The binder covered a surface made of a helix, the edge of a strand and the adjoining loops of a DUF1659 domain-containing protein from Clostridium. It was an 89-residue minibinder that met this surface with its third and fourth helices and the loop between them. All structures and outcomes here were computed by structure prediction, and none was measured in an assay.

Target sequence: MAVKKVIEGTTLSIEVQNGTDKAGLPTYTKKTFSDIKDGADVQNIFDVAEAIKAVLNAKTRNSLINETSSISQA

Starting binder: MLEELKKLIEKVEKDEKNNLKKMQELVDFLEKNAKDKKDKKKVKAVKKILKLLPFISKGDGSSRAKGIVLEVGRDIYEDFKEEEKEKNQ

Structure prediction before any mutation:
């Protein structure tokens, strides 16, 4: 029996500043966009992420693609 | 005009079917009337989001698009309000 890897989902997260800590350093929260097509063109994802950052009224940091796969042996 | 923009925002907000044509009407109005560099940048970004969301979303992305369009529309509405206030001083 061969081990299988199955893509379960893809999401996009943008880190958005939601405040500062006691030392005055910025703190961030993730704004997550579910329902991204598995295997979607990374350039299209990047362009959308940059456009979303441009309409936000807050400072942003990283844009992250999150891919989840299961592994199993049937 | 403020009243016209308010009506377009309400039209999109009340549309339970998330009709992309109504969103495009609002975005076109914003593009024609925005004077501020930051507002023009936001409109340009929204246009790109409307164009590309269908290519990366499992569905058509219309619910996500509506939220973004309304947020930007309301932000620019407030900018127009401030501009009218300054003009009348």
């Amino acid at each position: 029996m061969a081990v299988k890897k199955v893509i379960e989902g893809t999401t996009l997260s943008i880190e958005v500043q939601n405040g500062t800590d006691k030392a005055g350093l910025p703190t961030y929260t993730k704004k997550t966009f579910s329902d991204i097509k598995d295997g979607a063109d990374v350039q299209n994802i990047f362009d959308v992420a940059e456009a979303i950052k441009a309409v936000l009224n807050a400072k942003t940091r990283n844009s992250l693609i999150n891919e989840t796969s299961s592994i199993s042996q049937a | 005009m403020l009243e016209e923009l308010k009506k377009l925002i309400e039209k999109v907000e009340k549309d339970e079917k998330n009709n992309l044509k109504k969103m495009q009407e609002l975005v076109d109005f914003l593009e024609k009337n925005a004077k501020d560099k930051k507002d023009k940048k936001k409109v340009k970004a929204v246009k790109k989001i409307l164009k590309l969301l269908p290519f990366i979303s499992k569905g058509d992305g219309s619910s996500r698009a509506k939220g973004i369009v309304l947020e930007v529309g309301r932000d620019i509405y407030e900018d127009f309000k401030e501009e009218e206030k300054e003009k009348n001083q």

Each round edited the running best, initially the starting binder, and was compared with it. Edits came in groups, so no outcome could be assigned to one alone. Residues belong to the binder unless identified as the target's.

## Round 1

The edits were Ile49Met, Phe55Leu, Ser57Gln and Arg64Asp. Ile49, in the third helix, had packed against target Ala51 and Ile52, and Arg64, in the fourth, against target Phe33; the other two made only glancing contacts.

Predicted affinity was essentially unchanged, and the starting binder was retained. Met49 packed more loosely, while Gln57 hydrogen-bonded to the backbone of target Ser34, so loss and gain may have cancelled.

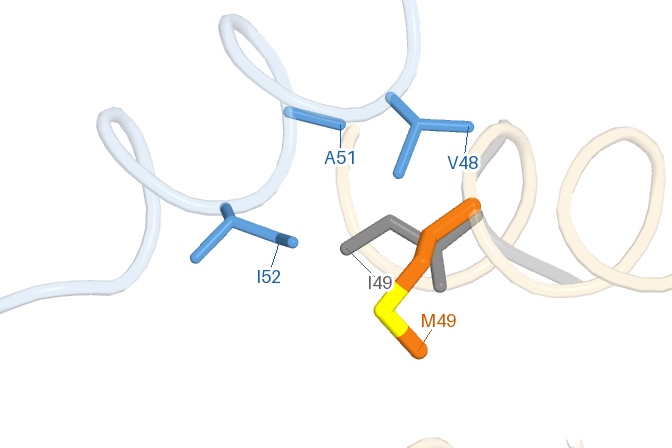
Ile49Met beside target Val48, Ala51 and Ile52, with the old side chain gray, the new one orange and target residues blue. These views use one predicted model apiece and draw its polar contacts as dashes; some don't hold up in repeat predictions, and the text doesn't count them.

## Round 2

This round combined Lys38Arg, Ser57Ala, Gly61Phe and Asp75Glu. Asp75, in the fourth helix, had hydrogen-bonded to target Asn57, and loop residue Ser57 had brushed target Asp35 and Lys37. The others lacked steady contacts.

The set was predicted to boost binding and became the running best. Glu75 kept the bond, and Arg64 gained one to the backbone of target Ser34. Neither Arg38 nor Phe61 engaged the target steadily, leaving the gain largely unexplained.

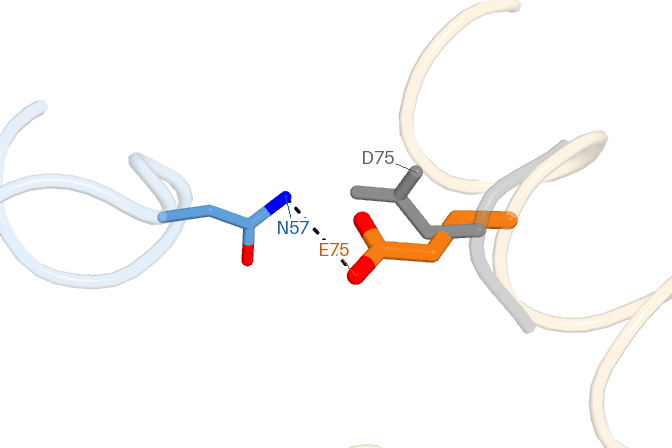
Asp75Glu beside target Asn57.

## Round 3

Arg38Ser, Lys42Tyr, Lys48Trp and Glu75Lys came next. Lys42, in the third helix, had rested on target Val55 and, like Glu75, hydrogen-bonded to target Asn57. Lys48 had grazed target Asp47 and Ala51, and Arg38 had no steady partner.

Predicted affinity fell sharply. Tyr42 lay against target Ala54 and Val55, but both bonds to target Asn57 disappeared, a plausible cause.

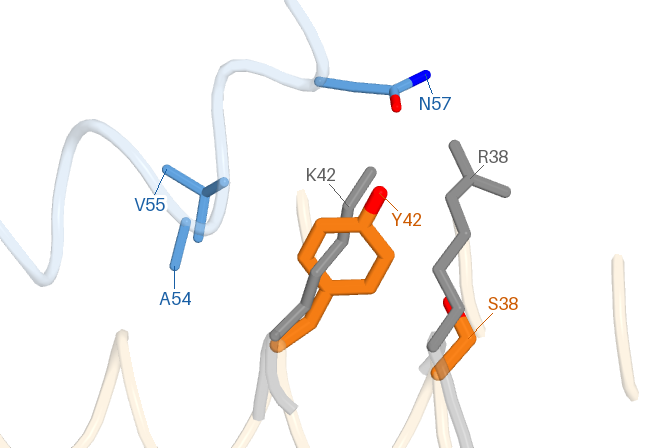
Lys42Tyr and Arg38Ser with target Ala54, Val55 and Asn57.

## Round 4

Arg38Lys and Glu75Asp restored two starting residues, alongside Leu52Asn and Arg64Met. Leu52, in the third helix, had covered target Asp47 and Val48, while Arg64 and Glu75 had bonded to target Ser34 and Asn57, respectively.

The variant was predicted to bind much worse. Asn52 retained only target Val48, and Lys38 reached target Asn57. Met64 and Asp75 made neither hydrogen bond, which may have outweighed that added contact.

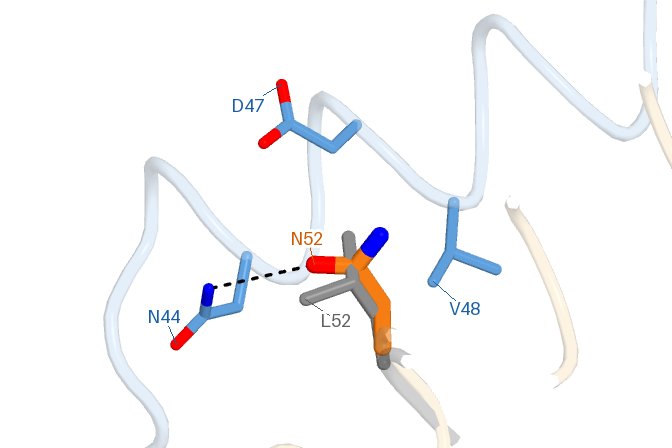
Leu52Asn near target Asn44, Asp47 and Val48.

## Round 5

The edits were Lys48Asn, Ile56Tyr, Lys58Val and Glu75Ser. Ile56 had nestled among target Ala40, Asn44, Ile45 and Val48. It and loop residue Lys58 had formed backbone-to-backbone hydrogen bonds with target Lys37 and Asp35, respectively.

The combination was computed to be highly unfavorable, and no reliable binding arrangement emerged. Tyrosine may have been too bulky for the largely nonpolar pocket that held isoleucine.

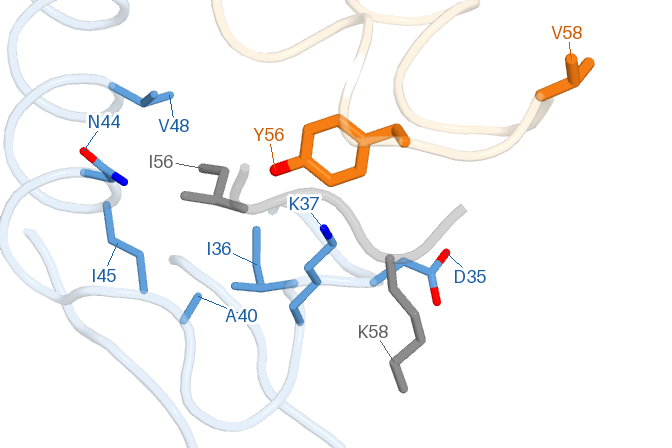
Ile56Tyr and Lys58Val, laid onto the earlier design's pose, with target Asp35, Lys37, Ile45 and Val48.

## Round 6

Lys48Glu, Pro54Gln, Lys58Asp and Glu75Met were tried together. Pro54 had made a backbone hydrogen bond to target Lys37, and both lysines had lain near target aspartates.

These edits were expected to hurt greatly. The backbone bonds survived, but Glu48 sat close to target Asp47, Asp58 lay against target Asp35, and Met75 lost the bond to target Asn57. Repulsion between acidic side chains probably contributed.

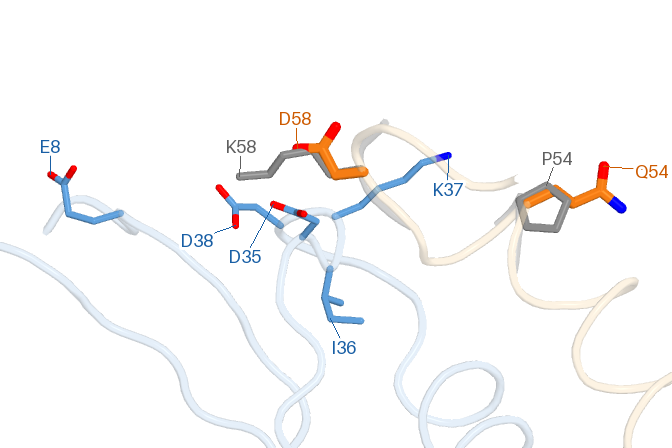
Lys58Asp and Pro54Gln with target Asp35, Ile36, Lys37 and Asp38.

## Round 7

Leu52Asn and Arg64Met returned, now with Ala57Ser and Ala65Val. Leu52 had touched target Asp47 and Val48, and Arg64 target Ser34; the alanines had contributed little contact.

The set was predicted to diminish binding. Met64 leaned on target Phe33 without the hydrogen bond, and Asp60 formed a backbone bond to target Asp35 while bringing like charges together. Either the lost bond or that repulsion could have been costly.

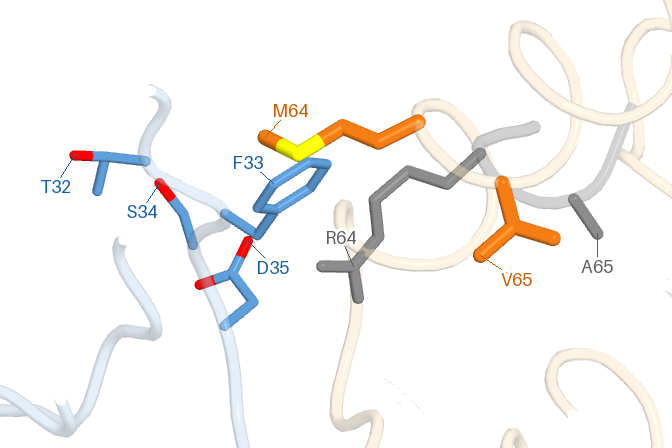
Arg64Met and Ala65Val beside target Thr32, Phe33, Ser34 and Asp35.

## Round 8

This round introduced Leu52Lys, Ile56Val, Ala57Leu and Lys58Tyr. Leu52 and Ile56 had both packed on target Val48, while Ala57 and Lys58 had bordered target Asp35 and Lys37.

Predicted affinity fell, although Lys52 formed a salt bridge with target Asp47 and Tyr58 hydrogen-bonded to target Asp38. The smaller Val56 lost target Ala40 but gained target Ile36. The contacts did not readily explain the decline.

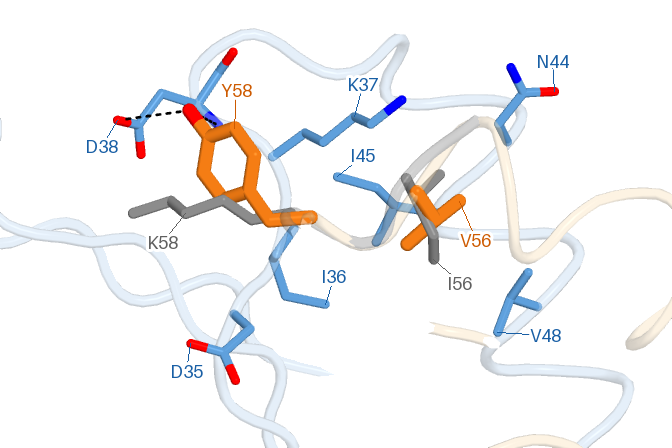
Ile56Val and Lys58Tyr with target Ile36, Asp38, Ile45 and Val48.

## Round 9

The edits were Ile49Met, Leu52His, Phe55Ile and Ala57Gly. Ile49 and Leu52 had pressed against the target helix, whereas Phe55 and Ala57 had only skimmed the surface.

The variant was predicted to bind far worse. His52 kept leucine's partners, Met49 loosened, and Arg64 lost its bond to target Ser34. Met49 had been tolerated in round 1, so it was unlikely to be the whole cause; glycine may also have made the loop too flexible.

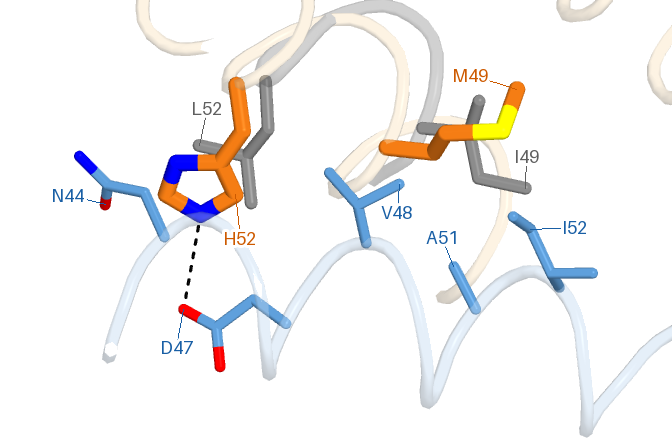
Leu52His and Ile49Met with target Asp47, Val48, Ala51 and Ile52.

## Round 10

Lys48Ile, Leu52Asn, Phe55Tyr and Asp60Lys were combined. Lys48 and Phe55 had made only light contacts, Leu52 had covered target Asp47 and Val48, and Asp60, in the fourth helix, had no steady partner.

Predicted affinity rose, and this became the running best. Ile48 packed against target Asp47 and Ala51, Asn52 against target Asn44 and Val48, and Lys60 made a backbone hydrogen bond to target Asp35. Lys58 gained a salt bridge with target Asp38, and Phe61 settled onto target Phe33. Closer packing and a better charge match to the acidic target loop probably helped. Asn52, present in two earlier losses, was evidently acceptable here.

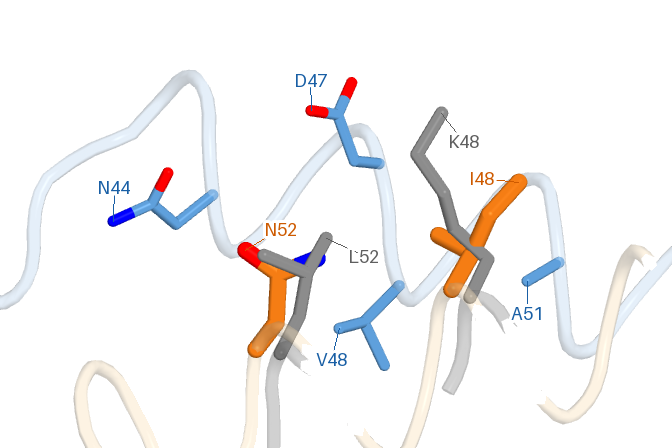
Leu52Asn and Lys48Ile with target Asn44, Asp47, Val48 and Ala51.

## Round 11

Ala45Glu, Val46Phe, Ile49Val and Ile56Met altered the third helix. Ala45 and Ile49 had shared target Ala51, Val46 had brushed target Val55, and Ile56 had filled its pocket.

The set was computed to be strongly unfavorable. Phe46 packed on target Val55, but Met56 lost target Ala40 and Asn44, and Val49 lost target Ala51 and Ile52. Polar bonds from Lys42, Lys58 and Lys60 also vanished, suggesting that altered packing had shifted the binder.

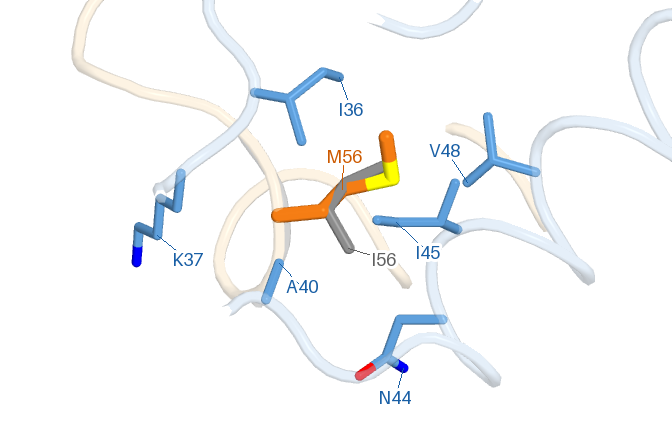
Ile56Met among target Ala40, Asn44, Ile45 and Val48.

## Round 12

The edits were Lys42Phe, Ala45Asn, Asn52Gln and Arg64Glu. The first three sites had faced the target helix, with Lys42 also bonding to target Asn57. Arg64 had bonded to the backbone of target Thr32, near the like charge of target Lys31.

The variant was predicted to bind worse. Glu64 removed that charge conflict and bonded to target Ser34 instead. However, Phe42 could not bond to target Asn57 and Lys58 lost its salt bridge, possibly the greater costs.

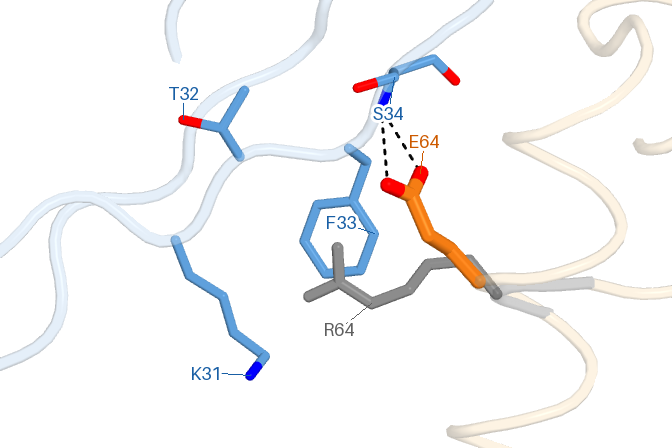
Arg64Glu with target Lys31, Thr32, Phe33 and Ser34.

## Round 13

Ala45Asp, Tyr55Phe, Lys58His and Phe61Trp followed. Ala45 had touched target Ala51, Tyr55 had been peripheral, Lys58 had paired with target Asp38, and Phe61 had rested on target Phe33, Asp35 and Ile36.

Predicted affinity dropped steeply. His58 lacked the salt bridge, and Trp61 found no steady contact. Asp45 placed a charge against nonpolar target Ala51, Ala54 and Val55, perhaps displacing Lys42, which lost its contacts.

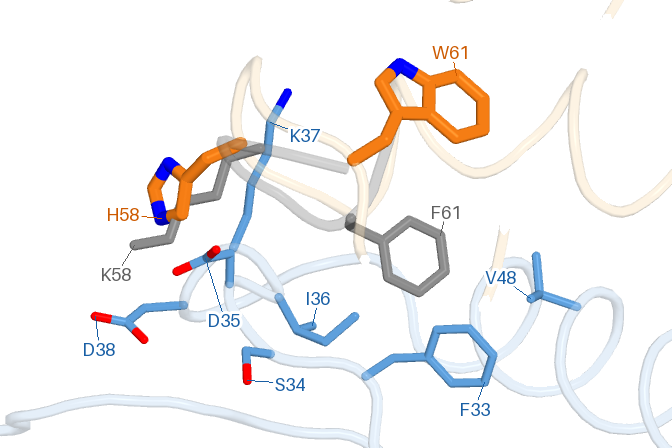
Lys58His and Phe61Trp with target Phe33, Asp35, Ile36 and Asp38.

## Round 14

This round made Lys42Asp, Ile56Gln, Lys58Gly and Val72Ser. Lys42 and Val72 had both packed on target Val55, while Ile56 and Lys58 had gripped the target loop.

The edits were expected to hurt severely, and the binder could not be placed with confidence. Removing nonpolar packing at both ends of the site was a likely reason.

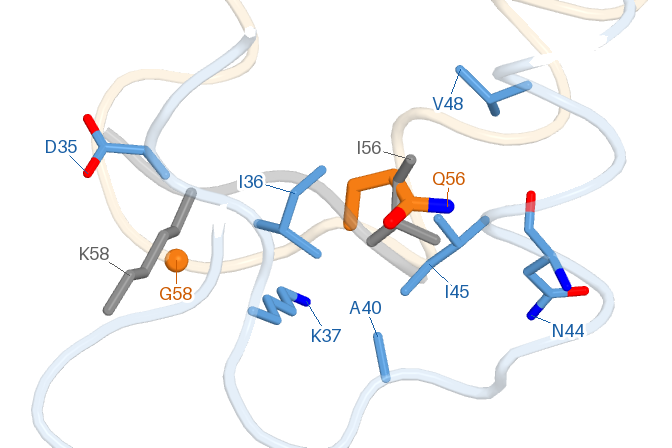
Ile56Gln and Lys58Gly, laid onto the earlier design's pose, with target Asp35, Lys37, Ile45 and Val48.

## Round 15

The edits were Asn52Gln, Tyr55Glu, Ala57Ile and Phe61Leu. Asn52 had contacted target Asn44 and Val48, and Phe61 the patch around target Phe33; the other two had touched lightly.

The set was predicted to diminish binding greatly. Gln52 loosened, Leu61 disengaged and Lys58 lost its salt bridge. New contacts from Ile57 and Arg64 to target Asp35 apparently did not compensate.

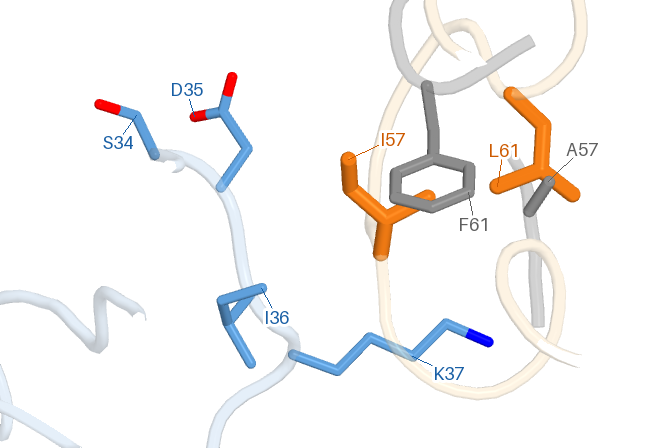
Phe61Leu and Ala57Ile near target Ser34, Asp35, Ile36 and Lys37, with the old binder laid onto the new pose.

## Round 16

Ile48Lys, Ala57Ser, Lys60Asp and Phe61Gly each restored a starting residue. Ile48 had packed on target Asp47 and Ala51, and the other three had all touched target Asp35.

Predicted affinity fell substantially. Asp60 and Gly61 made no steady contacts, and Lys48 kept only target Ala51, suggesting that these positions together carried much of the earlier gain.

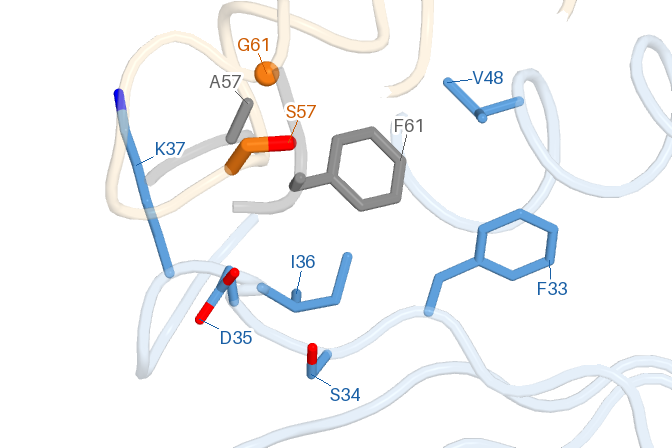
Phe61Gly and Ala57Ser with target Phe33, Ser34, Asp35 and Ile36.

## What the predictions favored

The overall best came from round 10 and was predicted to bind far better than the starting binder, with a confidently modelled interface. It carried Lys38Arg, Ser57Ala, Gly61Phe and Asp75Glu from round 2, plus Lys48Ile, Leu52Asn, Phe55Tyr and Asp60Lys.

Final binder: MLEELKKLIEKVEKDEKNNLKKMQELVDFLEKNAKDKRDKKKVKAVKIILKNLPYIAKGKFSSRAKGIVLEVGREIYEDFKEEEKEKNQ

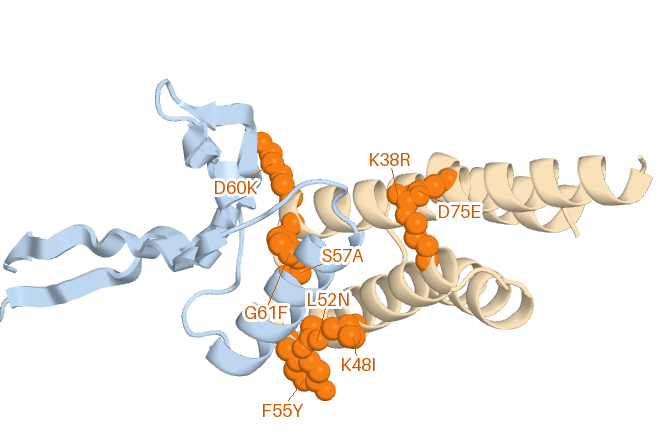
The final complex, with the target pale blue, the binder pale orange and side chains that differ from the start as orange spheres.

Along the target helix, the predictions favored compact nonpolar side chains: Ile56 in the pocket by target Ile45 and Val48, and Ala45, Ile48 and Ile49 around target Ala51. Ile68 and Val72 extended this packing to target Ile52 and Val55.

Along the target loop and strand, they favored backbone hydrogen bonds from positions 54, 56, 58 and 60, lysines near target Asp35 and Asp38, and Phe61 against target Phe33. Target Asn57 was best served by long polar side chains, Arg38 and Lys42 in the final model.

With the caveat that no edit was tested alone, the predictions argued against replacing Ile56, Lys58, Lys42 or the established Phe61, putting larger polar residues at position 45, and placing acidic side chains beside the target's aspartates.